# Antibody replacements against a bacterial anti-sigma factor antagonist

Target, anti-sigma factor antagonist: MKFDTKKEKGFTVVSITGKMDALTTPEAESKLTGLIEAGERDLVVDLEGLDYISSAGLRGILATAKRLKAERGDIVFANLQGHVTEVFKISGFHSLFKIFDSVDAAVNELRRTE

Starting antibody Fv, with heavy (HC) and light (LC) chains each numbered sequentially: VH: EVQLVESGGGLVQPGGSLRLSCAASGFSDDFYLIHWVRQSPGKGLEWVARILVELGITRYADSVKGRFTISADTSKNTAYLQMNSLRAEDTAIYYCSRSNFLRPNIFEYWGQGTLVTVSS VL: DIQMTQSPILLSASVGDRVTITCRASQDIGSLLAWYQQRTNGSPRLLIYSANKLHSGVPSRFSGSRSGTDFTLTISSLQPEDIADYYCQQYFQSPHTFGAGTKVEIK

Predicted complex (target, then binder):
């Protein structure tokens, strides 16, 4: 699993590549928590490189969303692919979270709500 | 053992209000949904509302939007349905149901139900 | 709304019989269908999800199948404790609608 961050128009964009499962999700959660503790409140998660997510991965996303809600922040997703798209659909995550076709679309939406 | 117990049903006049409770015990999951599903002779089984408890994300059937509010108190393991502006067609047995966050719209666990009667 | 049409409304059978209940969706729902049992004065109980997956603790005499928009619940050998109403439910889209039910009784 690779975890990269960058700034886009003042927002933090997180790219997660590989798999989010019981073995890798703890590292992803730790890094997301670190961003929130450093003051990030609105996260764009780019999942273009994510090719697998398990129940542990989905739980990690919910835990991150709960932490962000406690800080009045938000989490949005972009670039869902293949199997991950289907898992989000079946788990109802598409009705729980805002999901965009691109990072640019996600960032533009967050700027409008500033 | 896992259990869901509804309470708060009763007889109420049209336009009145009632608050239902759903107390949960024996569950260990951190993330779960609570639903209210009602059953009446005229409409059978009908989904009413749901809440993803730890995030507070709610959804409602069109027939109850603006009149009913679902909420939860995680410290008490209890969900609530506040029913305002009640109508005769709201008369039903109300069940609470709990679902796994991975299959959020499958009613895996059910309480015993509580009867709500709306009549003058 | 997606309409779920169950048949038959009433089914009378003998202990040991193979029983089949049908549910038809008004549009394609994939395999996102569940079956519930409700005994007299009881609450619904999940039997089958994803059209053909047996829920934990449900006897293996229960099975489900799908053909297009037609879904079938089968009880391979009817037992006295299987006297109940049976409901299908789609969870493809909101509102998550139920069929009107099938009453199963022993003749």
């Amino acid at each position: 699993m690779k975890f990269d961050t960058k700034k886009e128009k003042g927002f933090t964009v997180v790219s997660i590549t590989g798999k989010m499962d019981a073995l890798t999700t703890p590292e992803a959660e730790s890094k997301l928590t670190g961003l929130i503790e450093a003051g990030e409140r609105d996260l764009v998660v780019d999942l273009e490189g994510l090719d697998y997510i398990s129940s542990a991965g989905l739980r990690g996303i919910l835990a991150t969303a709960k932490r962000l809600k406690a800080e009045r922040g938000d989490i949005v997703f972009a670039n869902l692919q293949g199997h991950v798209t289907e898992v989000f659909k079946i788990s109802g995550f598409h009705s729980l979270f805002k999901i965009f076709d691109s990072v640019d679309a996600a960032v533009n939406e967050l700027r409008r709500t500033e | 053992e896992v259990q869901l117990v509804e309470s708060g049903g009763g007889l109420v006049q049209p336009g009145g209000s009632l608050r239902l409770s759903c107390a949960a015990s024996g569950f260990s999951d951190d993330f779960y949904l609570i639903h209210w599903v009602r059953q009446s002779p005229g409409k059978g089984l009908e989904w009413v509302a749901r809440i993803l408890v730890e995030l507070g994300i709610t959804r409602y059937a069109d027939s109850v939007k603006g009149r009913f509010t679902i909420s939860a108190d995680t410290s008490k393991n209890t969900a609530y349905l506040q029913m305002n502006s009640l109508r005769a067609e709201d008369t039903a047995i109300y069940y609470c149901s709990r679902s796994n966050f991975l299959r959020p719209n499958i009613f895996e666990y059910w309480g015993q139900g509580t009867l709500v009667t709306v009549s003058s | 709304d997606i309409q779920m049409t169950q048949s038959p409304i009433l089914l009378s059978a003998s202990v040991g019989d193979r029983v089949t209940i049908t549910c038809r969706a008004s549009q394609d729902i994939g395999s996102l269908l569940a079956w519930y049992q409700q005994r007299t004065n009881g609450s619904p109980r999940l039997l089958i999800y994803s059209a053909n997956k047996l829920h934990s603790g449900v006897p293996s005499r229960f099975s489900g199948s799908r053909s297009g928009t037609d879904f079938t619940l089968t009880i391979s050998s009817l037992q006295p404790e299987d006297i109940a109403d049976y409901y299908c439910q789609q969870y493809f889209q909101s509102p998550h609608t139920f069929g009107a039910g099938t009453k199963v009784e022993i003749k």

All structures, and all verdicts on whether a replacement helped, hurt or preserved binding, were computed rather than measured.

## Design 1: HC F to A at position 101

HC F101, in CDR-H3, lay against target L58, R59 and L62. With alanine there, the design was superior by the score and became the template, the base for further replacements.

HC A101 kept only target L62, while HC L102 gained target F93 and HC P104 gained target G92. Removing the ring may have let the loop settle more closely, although HC I57 lost its packing against target L96.

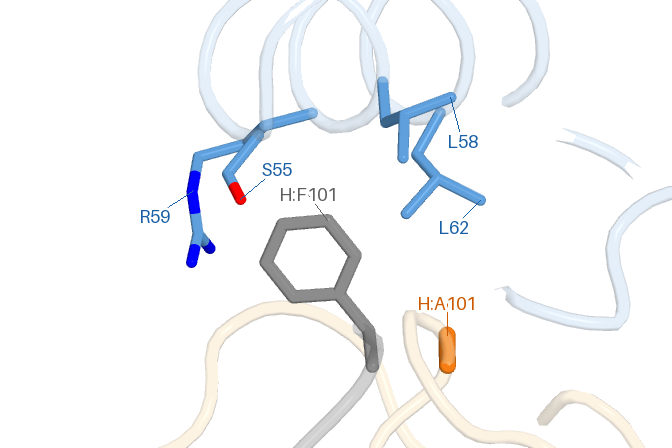
HC F to A at position 101, with the old side chain gray, the new one orange, and target S55, L58, R59 and L62 blue. In every panel, a dashed line is a polar contact in that particular model; the text follows the consensus of the predictions, so the two can differ.

## Design 2: HC D to E at position 30, R to Y at 50; LC F to L at 92

HC D30 formed a salt bridge with target R59, HC R50 hydrogen-bonded to the target S95 backbone, and LC F92 grazed target H94. Replacing all three made binding more likely, by the model, and gave the next template.

The longer HC E30 bridged to target R59 and K66. HC Y50 kept the backbone bond and added packing against target L96, while LC L92 met target K89. Any of these could have contributed.

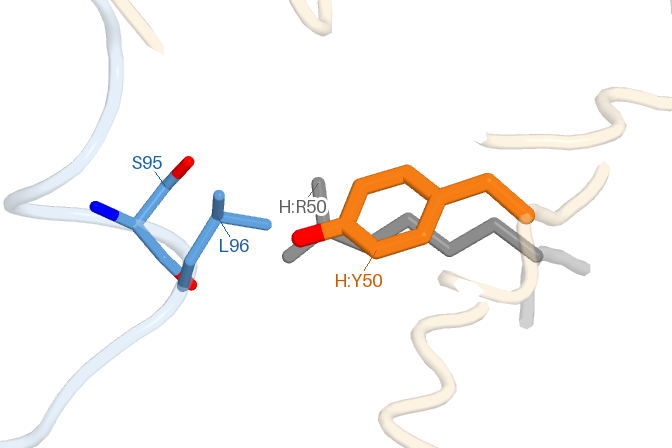
HC R to Y at position 50, beside target S95 and L96.

## Design 3: HC R to M at position 103

HC R103, in CDR-H3, only brushed target S91. Methionine scored about the same, so the template stayed. Its contact was equally faint, suggesting that the charge mattered little here.

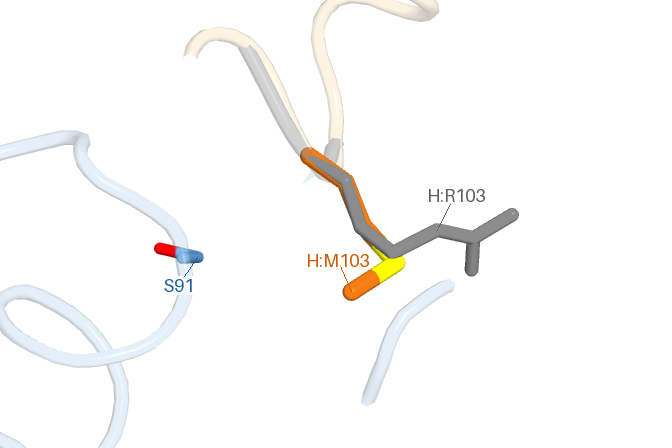
HC R to M at position 103, beside target S91.

## Design 4: HC E to D at position 30, L to I at 55, I to E at 57, A to P at 101

HC E30 paired with target R59 and K66, and HC L55 rested on target A65, K66 and F97. HC I57 grazed target L96, and HC A101 touched target L62. The combination was expected to be a far weaker binder and was dropped.

HC D30 made no lasting contact. HC I55 traded target F97 for L62 and formed a backbone hydrogen bond to target K69, while HC E57 and P101 kept their predecessors' contacts. Lost salt bridges, a charge near hydrophobic surface or a proline-constrained loop could each have hurt.

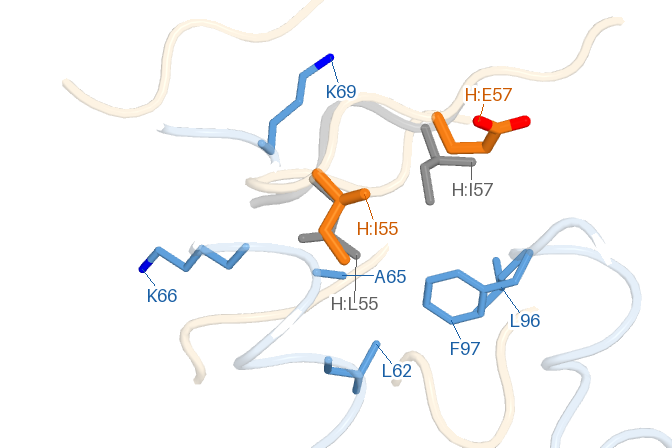
HC L to I at position 55 and I to E at 57, with target L62, A65, K66, K69, L96 and F97.

## Design 5: HC L to I at position 55

HC L55, the CDR-H2 residue on target A65, K66 and F97, was now replaced alone. The model judged binding more likely, and isoleucine entered the template.

HC I55 contacted target L62, A65 and K66. Branching nearer the backbone probably suited this helix face, and the loss in design 4 apparently involved the other replacements.

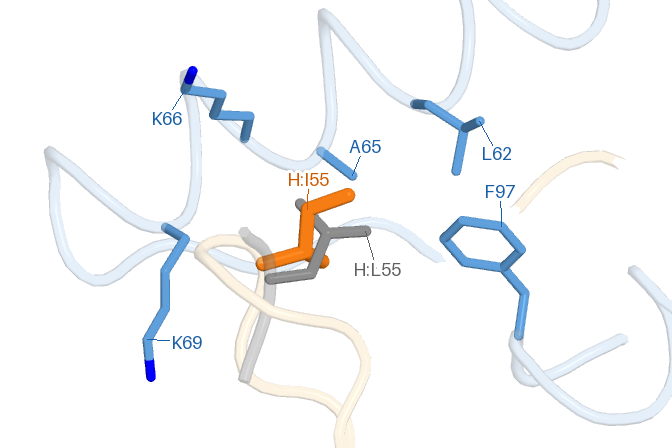
HC L to I at position 55, with target L62, A65, K66, K69 and F97.

## Design 6: HC I to T at position 55, L to M at 102, R to S at 103, N to Q at 105

HC I55 covered target L62, A65 and K66, and HC L102 covered target L58, R59 and F93. HC R103 skimmed target S91, and HC N105 hydrogen-bonded to target S95. The result was inferior by the score and was not kept.

The smaller, polar HC T55 held only target K66, and HC M102 exchanged target F93 for L62. HC S103 remained peripheral, HC Q105 lost the hydrogen bond, and HC F31 and I57 lost packing too. Thinner hydrophobic coverage plausibly contributed, though no single replacement could be blamed.

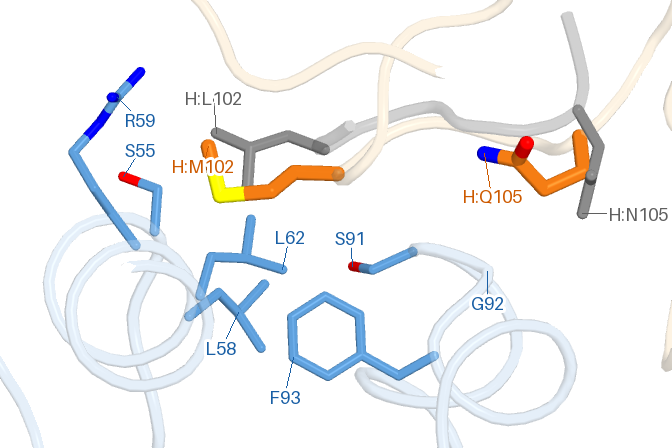
HC L to M at position 102 and N to Q at 105, with target L58, R59, L62, S91, G92 and F93.

## Design 7: HC F to L at position 31, L to T at 102, P to L at 104, N to L at 105

HC F31, in CDR-H1, spanned target R59, L62, A63 and K66. HC L102 met target L58, R59 and F93, HC P104 met target S91, G92 and L96, and HC N105 bonded to target S95. By the model, this design was far less likely to bind, and the template stood.

The antibody could not be placed reliably, so its new contacts were unknown. Altering so many contact residues together may have removed too much support.

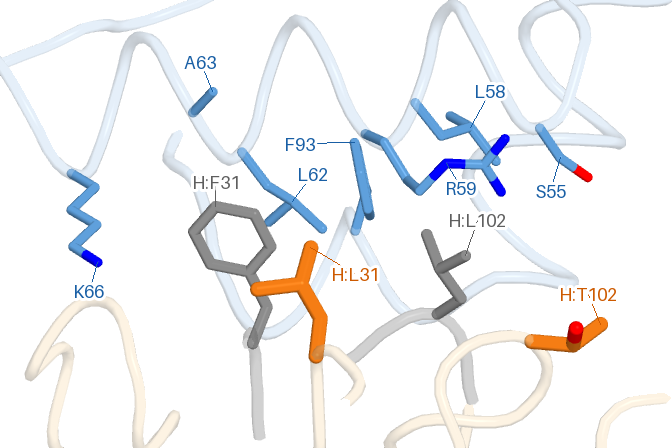
HC L to T at position 102 and F to L at 31, with target L58, R59, L62, A63, K66 and F93.

## Design 8: HC L to R at position 33

HC L33, in CDR-H1, made only glancing contact with target L96. Arginine was far inferior by the score and was discarded.

No trustworthy arrangement of the complex emerged. A long, charged side chain may have fitted poorly beside target L96 or disturbed the neighbouring antibody loops. Faint contact did not guarantee a tolerant position.

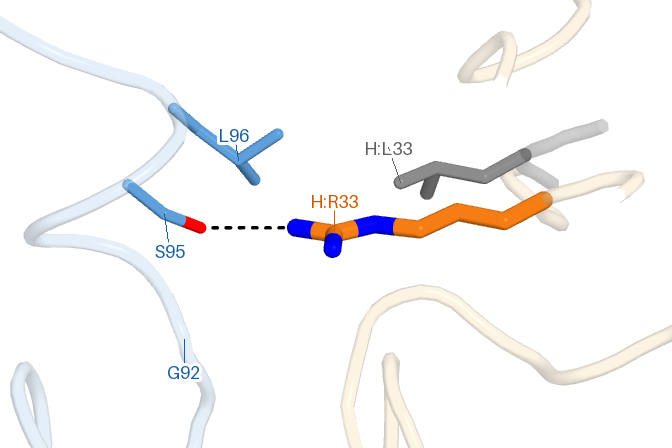
HC L to R at position 33, with target G92, S95 and L96.

## Design 9: HC Y to V at position 50, A to M at 101, L to M at 102, N to T at 105

HC Y50 and N105 hydrogen-bonded to target S95, with the tyrosine also against target L96. HC A101 touched target L62, and HC L102 touched target L58, R59 and F93. A much weaker binder was expected from these replacements, so none was retained.

HC V50 and T105 lost their bonds, as did LC L92 with target H94. HC M101 reached target L62, F93 and L96, while HC M102 lay on target S55 and L58. The added packing apparently could not offset the lost polar contacts, although the causes were not separated.

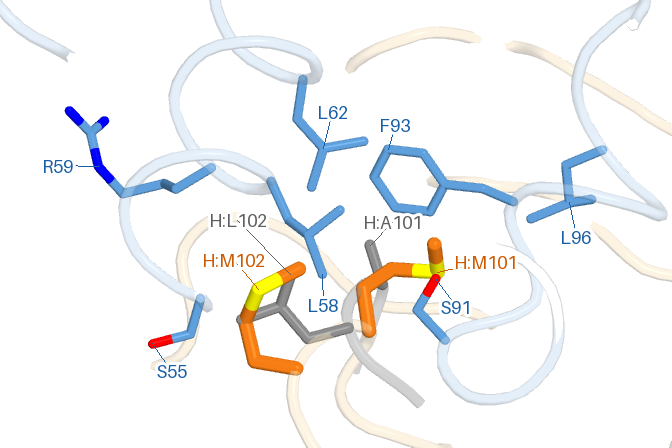
HC L to M at position 102 and A to M at 101, with target S55, L58, R59, L62, F93 and L96.

## Design 10: HC E to D at position 54

HC E54, in CDR-H2, leaned on target K66 and formed a salt bridge with it. Aspartate left binding about as likely, by the model, and was not adopted. Both interactions survived, suggesting that charge mattered more than length.

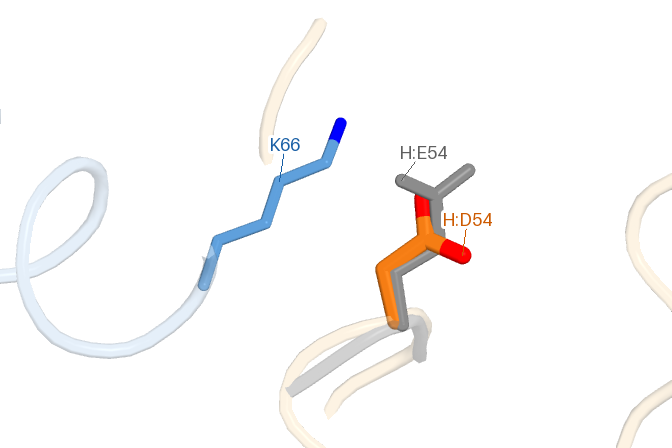
HC E to D at position 54, beside target K66.

## Design 11: HC R to M at position 103

HC R103 still only skimmed target S91 in the template carrying HC I55. Methionine was again level by the score, leaving the template unchanged. It too made little contact, as might be expected at the interface's edge.

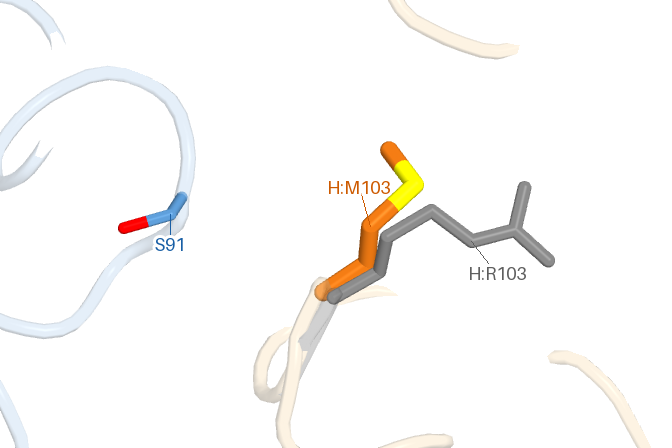
HC R to M at position 103, near target S91.

## Design 12: HC I to E at position 57

HC I57, in CDR-H2, sat against target L96 and F97. With glutamate, the design was expected to be a weaker binder and was set aside.

HC E57 lost target F97 and merely grazed L96. A carboxylate was probably a poor partner for this hydrophobic patch, which may also partly explain design 4.

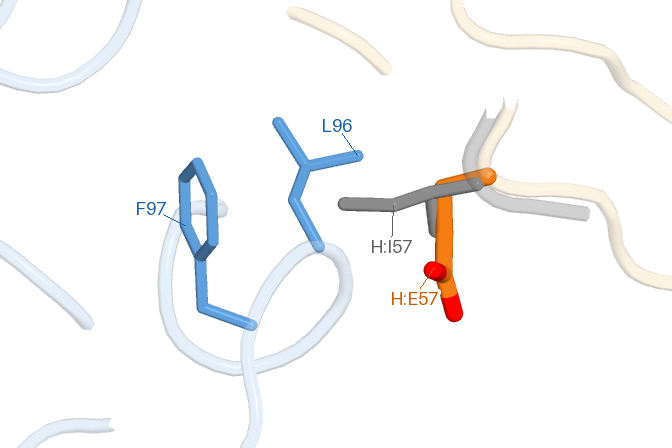
HC I to E at position 57, with target L96 and F97.

## Design 13: HC E to D at position 30, Y to R at 50, P to V at 104

HC E30 paired with target R59, HC Y50 engaged target S95 and L96, and HC P104 lay over target S91, G92 and L96. Predicted binding was about unchanged, and the template remained.

HC D30 kept the salt bridge, and HC R50 kept the bond to the target S95 backbone. HC V104, which unlike proline has a backbone NH, formed a main-chain hydrogen bond with target S91. Losses may have cancelled that gain: HC position 50 from target L96, HC A101 from target L62, and LC L92 from target H94.

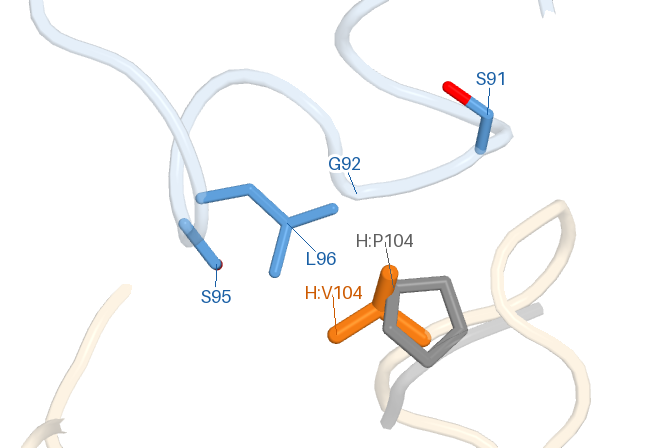
HC P to V at position 104, with target S91, G92, S95 and L96.

## Design 14: HC Y to R at position 50, E to D at 54, P to V at 104, F to L at 107

HC Y50 engaged target S95 and L96, HC E54 paired with target K66, and HC P104 covered target S91, G92 and L96. HC F107 had no persistent target contact. Superior by the score, this design became the template.

HC R50 bonded to both the backbone and side chain of target S95, and HC D54 kept the salt bridge. HC V104 preserved the proline's packing and added the main-chain bond to target S91. These bonds may have outweighed packing lost between HC I57 and target L96, and between HC L102 and target F93. HC L107 remained out of steady contact, so contacts could not explain any part it played.

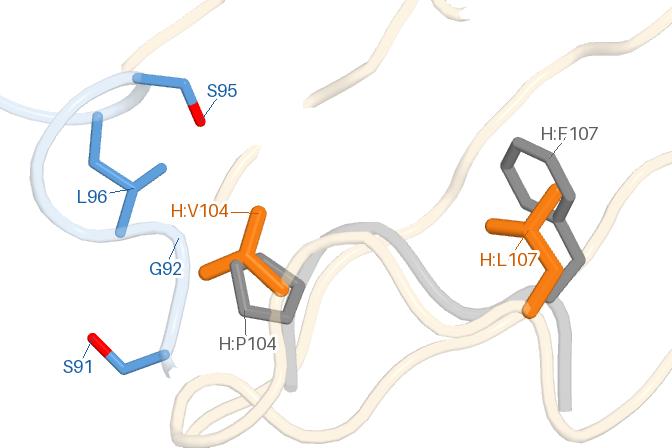
HC P to V at position 104 and F to L at 107, with target S91, G92, S95 and L96.

## The resulting antibody

Design 14 was the best overall and was expected to be a far stronger binder than the start. It carried HC E30, D54, I55, A101, V104 and L107, plus LC L92, with HC position 50 back at arginine.

Final sequence: VH: EVQLVESGGGLVQPGGSLRLSCAASGFSDEFYLIHWVRQSPGKGLEWVARILVDIGITRYADSVKGRFTISADTSKNTAYLQMNSLRAEDTAIYYCSRSNALRVNILEYWGQGTLVTVSS VL: DIQMTQSPILLSASVGDRVTITCRASQDIGSLLAWYQQRTNGSPRLLIYSANKLHSGVPSRFSGSRSGTDFTLTISSLQPEDIADYYCQQYLQSPHTFGAGTKVEIK

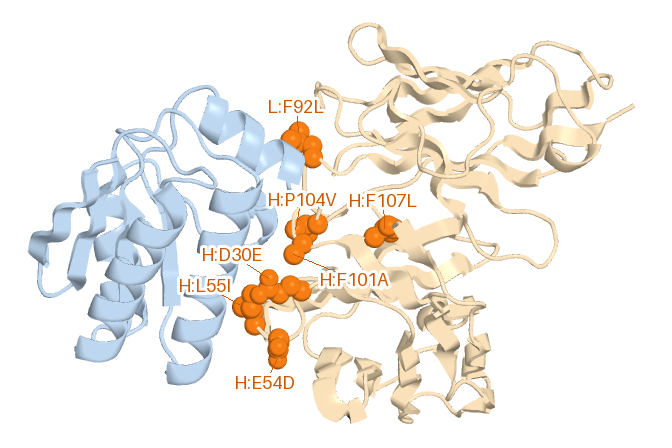
The final complex, with the target pale blue, the antibody pale orange and side chains differing from the start as orange spheres.

## What this target wanted from a binder

The predictions favored hydrophobic coverage of the target helix spanning S55 to K66, supplied by aromatic HC F31 and aliphatic HC I55 and L102. They preferred alanine to phenylalanine at HC 101 and accepted either acid at HC 54, opposite target K66.

Along target K89 to F97, they favored nonpolar packing by HC L52, I57 and V104 and LC L32. Hydrogen bonds completed this side, from HC R50 and R59 to target S95, and from the backbones of HC V104 and LC L92 to target S91 and H94, respectively.

HC 103 tolerated methionine, but the predictions argued against charges near target L96 in the form of arginine at HC 33 or glutamate at HC 57. They also disfavored every combination that replaced HC L102 and N105, though neither was tested alone.